Q: The target is a bacterial HTH arsR-type domain-containing protein: MNRVVTNIDDVATILKLLGDKTRLTMMALLDNKNCCVCELVEFFQMSQPAISQHLRKLKDAGLLNETKKAQWVFYSVNKEHEMYSLIQDILAHVPDQQEKLKELEEKGTRILCE

The starting antibody Fv, numbered sequentially along each chain (H: heavy, L: light), is: VH: QVQLTESGPGLVAPSQSLSITCTVSGFEDYYPRDHWVRQPPGKGLEWLVVIGDEGEESYNSALKSRLSISKDNSKSQVFLKMNSLQTDDTAMYYCARGSTIQYWGQGTTLTVSS VL: DIELTQSPATLSVTPGDSVSLSCRASQSVEAFLHWYQQKSHESPRLLIKYAPILVSGIPSRFSGSGSGTDFTLSINSVETEDFGMYFCQQSFNDPYTFGGGTKLEIK

Predicted starting complex, target first:
Amino acid sequence: MNRVVTNIDDVATILKLLGDKTRLTMMALLDNKNCCVCELVEFFQMSQPAISQHLRKLKDAGLLNETKKAQWVFYSVNKEHEMYSLIQDILAHVPDQQEKLKELEEKGTRILCE
Amino acid sequence: QVQLTESGPGLVAPSQSLSITCTVSGFEDYYPRDHWVRQPPGKGLEWLVVIGDEGEESYNSALKSRLSISKDNSKSQVFLKMNSLQTDDTAMYYCARGSTIQYWGQGTTLTVSS
Amino acid sequence: DIELTQSPATLSVTPGDSVSLSCRASQSVEAFLHWYQQKSHESPRLLIKYAPILVSGIPSRFSGSGSGTDFTLSINSVETEDFGMYFCQQSFNDPYTFGGGTKLEIK
């Protein structure tokens, strides 16, 4: 792929997408763990359609990988994206989401998506 | 512990409006989505409406023109308003909380009768 | 709207029996199917979420399975406190909808 990394339009697109609090938090979470939609619904306490709309925007921009596993669809950050280093730089300023994930697991909500 | 308590008028004449208040108490450590669900005597459950933490609303499509939901976070209250009441609106009205509807109030009975 | 059809309408059993309750959706709801118990004169109680996920505090004799359009709630060795109504509910699309219910009663 011959994509120009210094392209202003592409950088602006990434910044606009991650300028949303929910999508920024999603990227921080998914950079460290594959999650299915139901885990994201529980994490964010939003409706499934709202979560799916955010995921679609990120996926359409090439920022997510989608994998089917039995009845579940899992999402993860696309670490092969040309601007992944920019995404990592942005996420370095976002609080670690792993503490909230541990809380969900400790409530006995083992996500059987795996 | 989370507790939800509905307060409503009990008996209302046809064509009048309903206003029901749900008061939520107890410690809450996640973003609430608050629902109204009704159950006519001897019948099943009917989902009516939800309001999310940021005020986003979604309605039962058949009843949308007669329903509104609002909340006052400073008082931990959720409000249901329903216009143009008819006798078939007679039901138990529940408020409930969660992205999965996990916490339920005890319900308040509405009778619509001349 | 997504219609949920529960069967059977009534299930008569003796304590100690194992049972399965069916919920069928008119179109795929993926895994966004939840199960509630409602005892006489009580509010509904969430038992199972997202098809197989047991809610914290619910006895392990309850389990759920299925995806897409066909879902099952199973109760292994029914206890006397389990008698009542059981409802399925989908959260895949607006409006959210409930099934008509299955009554679990003592034989």

A: All structures and outcomes here are computational predictions for the binding interface, not measurements.

Q: What do H:Tyr30Phe and L:Phe32Ile do together?

A: Predicted affinity decreases sharply. Originally, H:Tyr30 only grazes the target's Gln45, while L:Phe32 rests against its Val37, Cys38 and Gln48. The variant has no reliable pose. Losing the light-chain ring may be the greater cost, but the pair doesn't separate the effects.

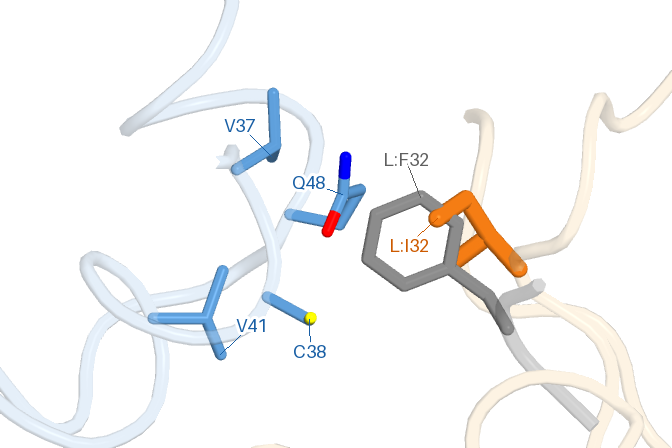
L:Phe32Ile near target Val37, Cys38 and Gln48, with the old side chain gray, the new one orange and target residues blue. Each close-up shows one of several predicted models, with close polar atoms joined by dashes; the text counts only contacts that most of the models share.

Q: And H:Ser99Asn with L:Phe92Leu?

A: The pair is computed to be strongly unfavorable. H:Ser99 hydrogen-bonds to target Glu42 and, through its backbone, to target Gln45, while L:Phe92 lies against target Gln48. The variant cannot be placed confidently, and neither mutation can be blamed alone.

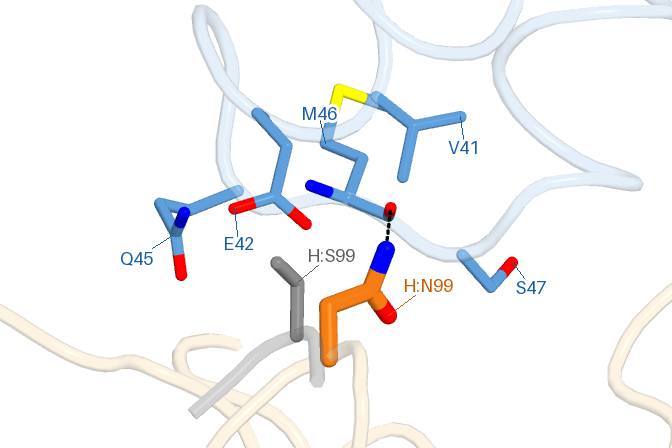
H:Ser99Asn among target Glu42, Gln45 and Met46.

Q: What about L:Phe92Asp alone?

A: Predicted affinity falls far below that of the starting design, and no dependable pose emerges. A short, charged side chain probably cannot replace the broad ring against target Gln48.

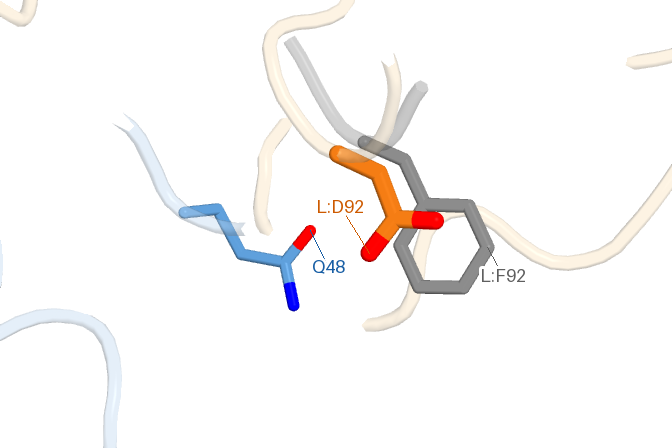
L:Phe92Asp beside target Gln48, overlaid on the earlier design's pose.

Q: How does H:Thr100Ser fare?

A: Predicted affinity increases, making this the best design so far. Threonine merely brushes target Glu42, whereas serine hydrogen-bonds to it, perhaps because the hydroxyl turns more freely without the methyl group. H:Ser99 also gains a hydrogen bond to the backbone of target Met46, and the L:Phe92 backbone gains one to target Gln48.

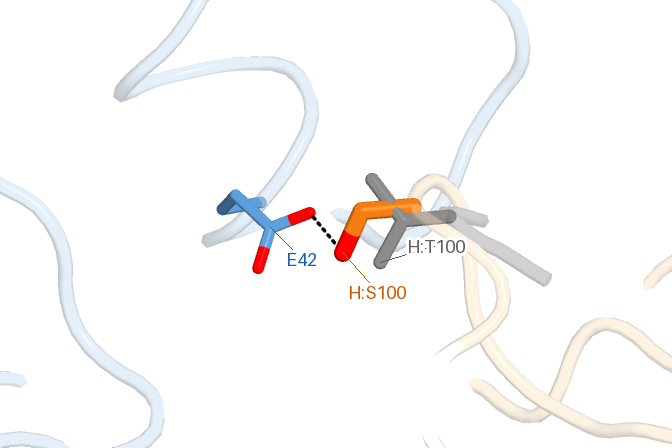
H:Thr100Ser beside target Glu42.

Q: Building on that, what does H:Arg33Lys do?

A: It is computed to be highly unfavorable. Arginine lies along target Met46 and Ser47, while lysine leaves the pose uncertain. Both are positive, so side-chain shape seems to matter more than charge.

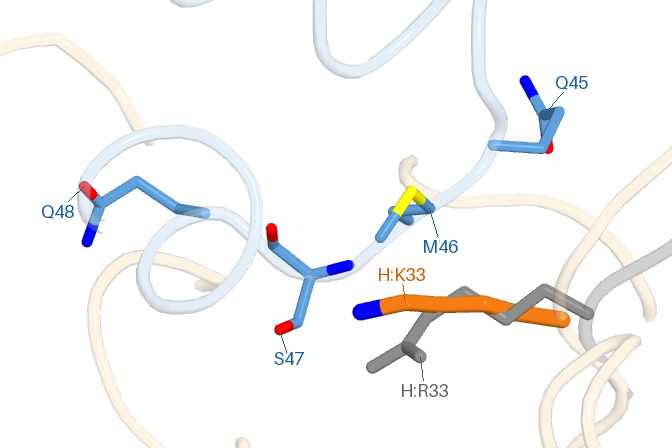
H:Arg33Lys near target Met46 and Ser47, overlaid on the earlier design's pose.

Q: And L:Tyr50His?

A: There is a large decrease in predicted affinity. Tyrosine sits against the target's Cys38, Glu42 and Ile111 and hydrogen-bonds to that glutamate. Histidine gives no trustworthy pose; its smaller ring plausibly lacks the reach to do both jobs.

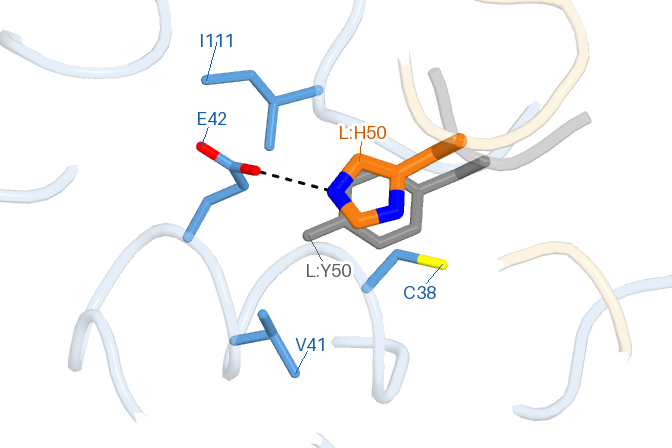
L:Tyr50His with target Cys38, Glu42 and Ile111.

Q: What happens with H:Tyr31Phe?

A: Predicted affinity decreases. Tyrosine touches target Gln45, and phenylalanine adds target Phe43 and Phe44. However, H:Arg33 loses its contact with target Met46, and the recently gained hydrogen bonds from H:Ser99 and L:Phe92 disappear. Those losses may outweigh the extra aromatic packing.

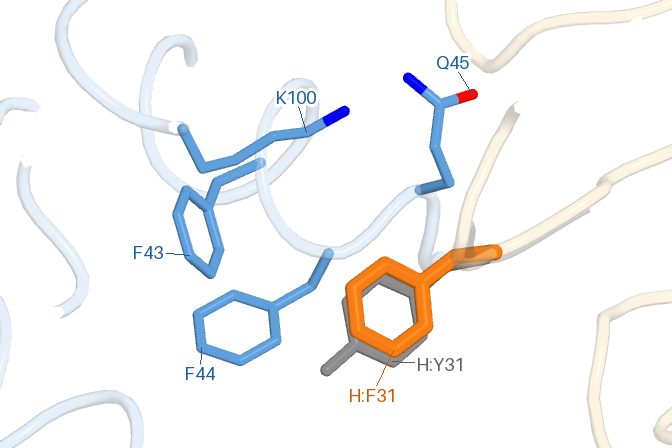
H:Tyr31Phe near target Phe43, Phe44 and Gln45.

Q: How about H:Ser99Arg?

A: This mutation is computed to be very unfavorable. Serine sits close to the target, hydrogen-bonding with its Gln45 and Met46. The variant has no convincing pose, and arginine may simply be too bulky for the space.

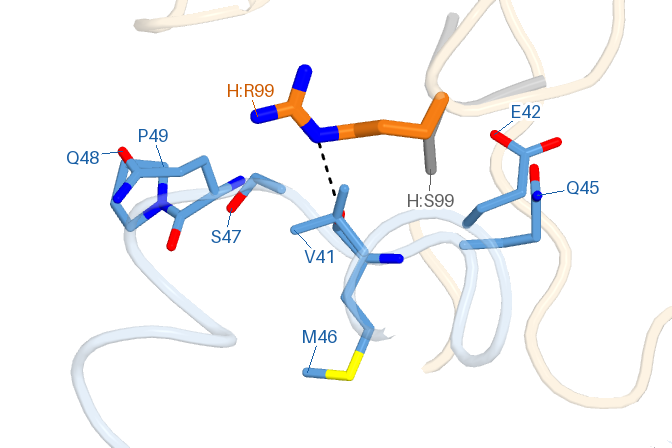
H:Ser99Arg among target Val41, Glu42, Gln45 and Met46.

Q: What comes of H:Tyr30Glu?

A: Predicted affinity is about the same, so tyrosine stays. It has no stable target contact at this stage, whereas glutamate forms a salt bridge with target Lys100. The L:Phe92 backbone loses its hydrogen bond to target Gln48, possibly cancelling the gain.

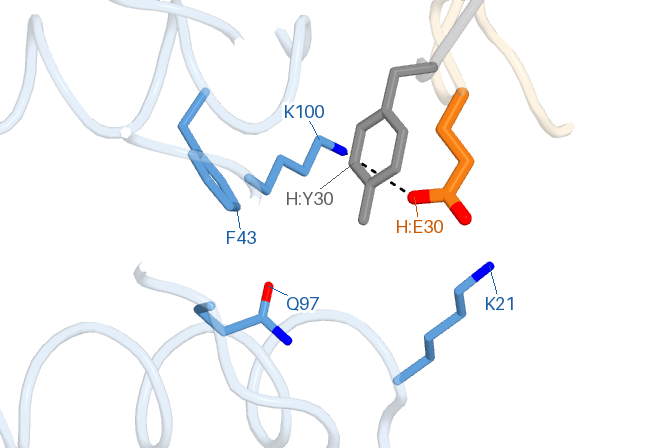
H:Tyr30Glu with target Lys21, Phe43, Gln97 and Lys100.

Q: And H:Tyr31His?

A: It is computed to be roughly neutral and is not kept. Histidine gives up tyrosine's contact with target Gln45, but neighboring H:Pro32 picks up that residue, which may compensate.

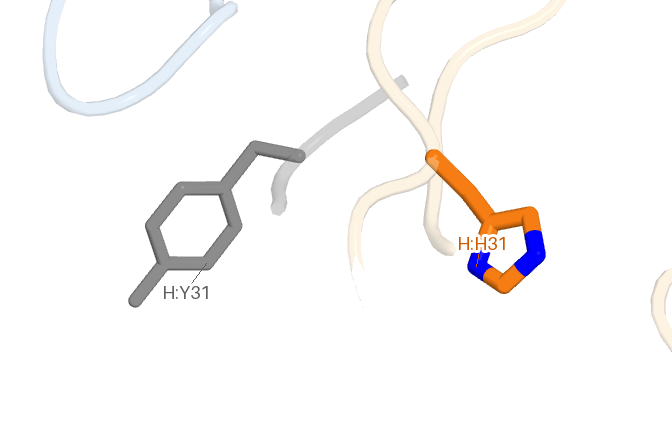
H:Tyr31His, with the old binder overlaid on the new pose and no target residue close enough to draw.

Q: What does L:Phe32Thr do?

A: It decreases predicted affinity. Threonine keeps contact with target Gln48 and hydrogen-bonds to it, but loses target Val37 and Cys38. The L:Phe92 backbone hydrogen bond also goes, and contact with target Gln45 shifts from H:Tyr31 to H:Tyr30 and H:Pro32. A polar contact seems a poor trade for the ring's hydrophobic coverage.

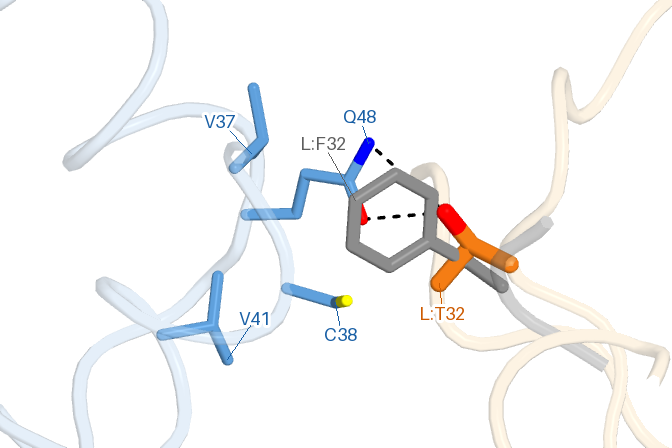
L:Phe32Thr beside target Val37, Cys38 and Gln48.

Q: And next door, L:Ala31Val?

A: This one is computed to be favorable and joins the best design so far. Alanine touches only target Trp72, while valine reaches target Gln71 too. Its extra methyl groups probably fill available space beside the tryptophan.

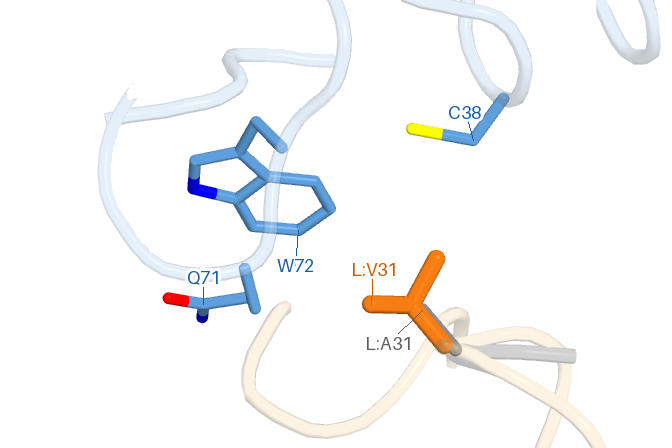
L:Ala31Val near target Gln71 and Trp72.

Q: How does H:Tyr31Glu compare?

A: Predicted affinity decreases, so tyrosine remains. It now has no persistent target contact, and glutamate only skims target Gln45, so the contacts don't explain the loss.

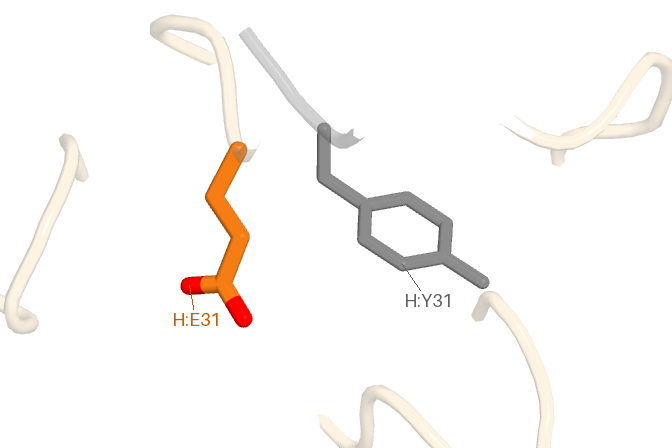
H:Tyr31Glu, with no target residue near enough to show.

Q: What about H:Ser99Ala?

A: Predicted affinity increases, and alanine is carried forward. It keeps the packing and backbone hydrogen bond with target Gln45, while the bond to the backbone of target Met46 disappears. Serine's hydroxyl may not repay the cost of shedding water. Alongside the asparagine and arginine variants, this suggests that small size matters most here.

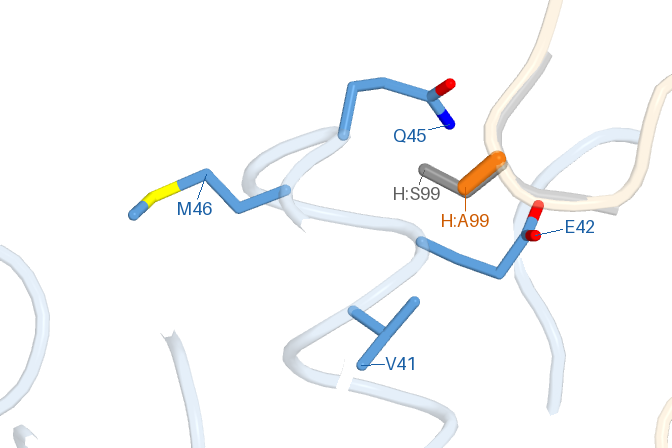
H:Ser99Ala among target Val41, Glu42, Gln45 and Met46.

Q: What do H:Pro32Tyr and H:Arg33Met do together?

A: They are computed to be favorable, giving a new best design so far. Proline has no lasting contact, whereas H:Tyr32 leans on target Gln45. H:Met33 keeps arginine's contacts with target Gln45 and Ser47, adds target Met46, and hydrogen-bonds to that glutamine through its backbone.

Elsewhere, H:Tyr30 meets target Lys107, H:Ala99 shifts its packing from target Gln45 to Val41, and H:Ser100 adds a backbone hydrogen bond to target Glu42, which loses its salt bridge with L:Lys49. Uncharged methionine may fit this target loop better, and removing proline may free the backbone, but neither mutation earns the credit alone.

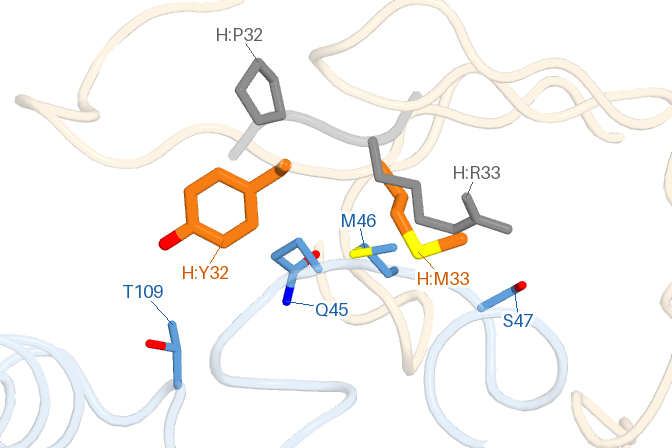
H:Pro32Tyr and H:Arg33Met near target Gln45, Met46 and Ser47.

Q: And L:Asp94Glu?

A: Predicted affinity hardly moves, so aspartate stays. It has no consistent target contact, and the longer glutamate only just reaches target Ser47. Meanwhile, H:Tyr30 loses its contact with target Lys107.

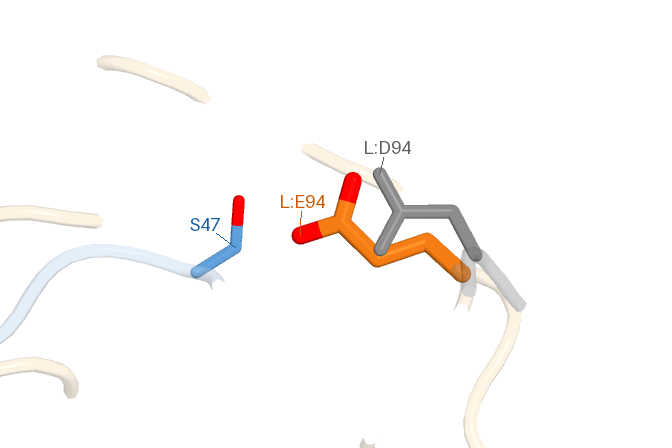
L:Asp94Glu beside target Ser47.

Q: How does H:Asp29His fare?

A: The computed effect is negligible, and the mutation is dropped. Aspartate has no regular partner in this design, and histidine only grazes target Glu103, suggesting a peripheral position. H:Tyr30 again loses target Lys107.

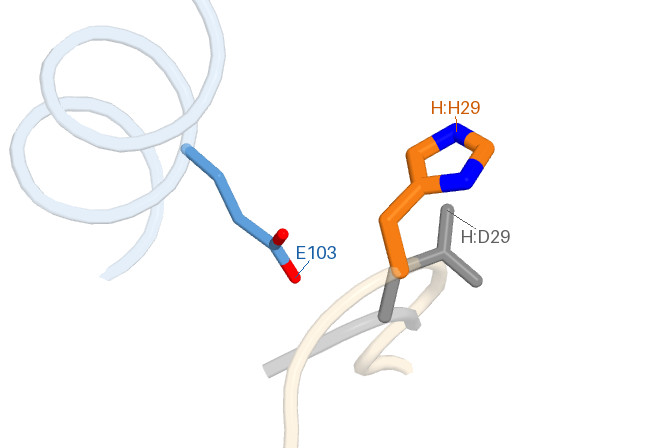
H:Asp29His beside target Glu103.

Q: Which design is best overall?

A: The one carrying H:Pro32Tyr, H:Arg33Met, H:Ser99Ala, H:Thr100Ser and L:Ala31Val. Its predicted affinity is far above the starting design's, and its interface is confidently modelled. Its sequence is: VH: QVQLTESGPGLVAPSQSLSITCTVSGFEDYYYMDHWVRQPPGKGLEWLVVIGDEGEESYNSALKSRLSISKDNSKSQVFLKMNSLQTDDTAMYYCARGASIQYWGQGTTLTVSS VL: DIELTQSPATLSVTPGDSVSLSCRASQSVEVFLHWYQQKSHESPRLLIKYAPILVSGIPSRFSGSGSGTDFTLSINSVETEDFGMYFCQQSFNDPYTFGGGTKLEIK

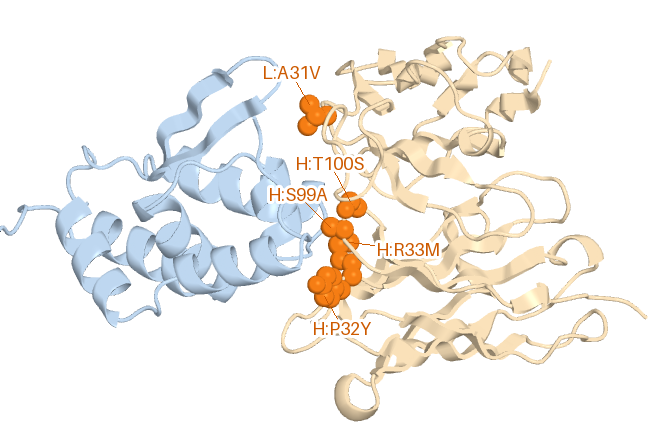
The whole final complex, with the target pale blue, the binder pale orange and side chains that differ from the start as orange spheres.

Q: What does this target want from a binder?

A: The predictions favor a close fit around the target's Glu42 and its Gln45–Ser47 loop. That means a small residue such as H:Ala99, an unbranched hydroxyl side chain in H:Ser100, and the uncharged pair H:Tyr32 and H:Met33, with the binder's backbone supplying much of the hydrogen bonding.

They also favor aromatic rings on the target's helices: L:Phe32 against Val37, Cys38 and Gln48, L:Tyr50 against Cys38 and Glu42, and L:Phe92 against Gln48. Target Trp72 takes nonpolar neighbors in L:Val31, L:Pro52 and L:Ile53. In the final model, H:Tyr30 also lies along the target helix from Lys100 to Lys107, and H:Glu54 forms a salt bridge with target Lys21, though no variant isolates the value of those contacts.

The predictions argue against shrinking those light-chain aromatics, putting bulk at H:99 or lysine at H:33, and placing phenylalanine or glutamate at H:31. An added salt bridge or hydrogen bond need not increase predicted affinity, especially when existing contacts are lost with it.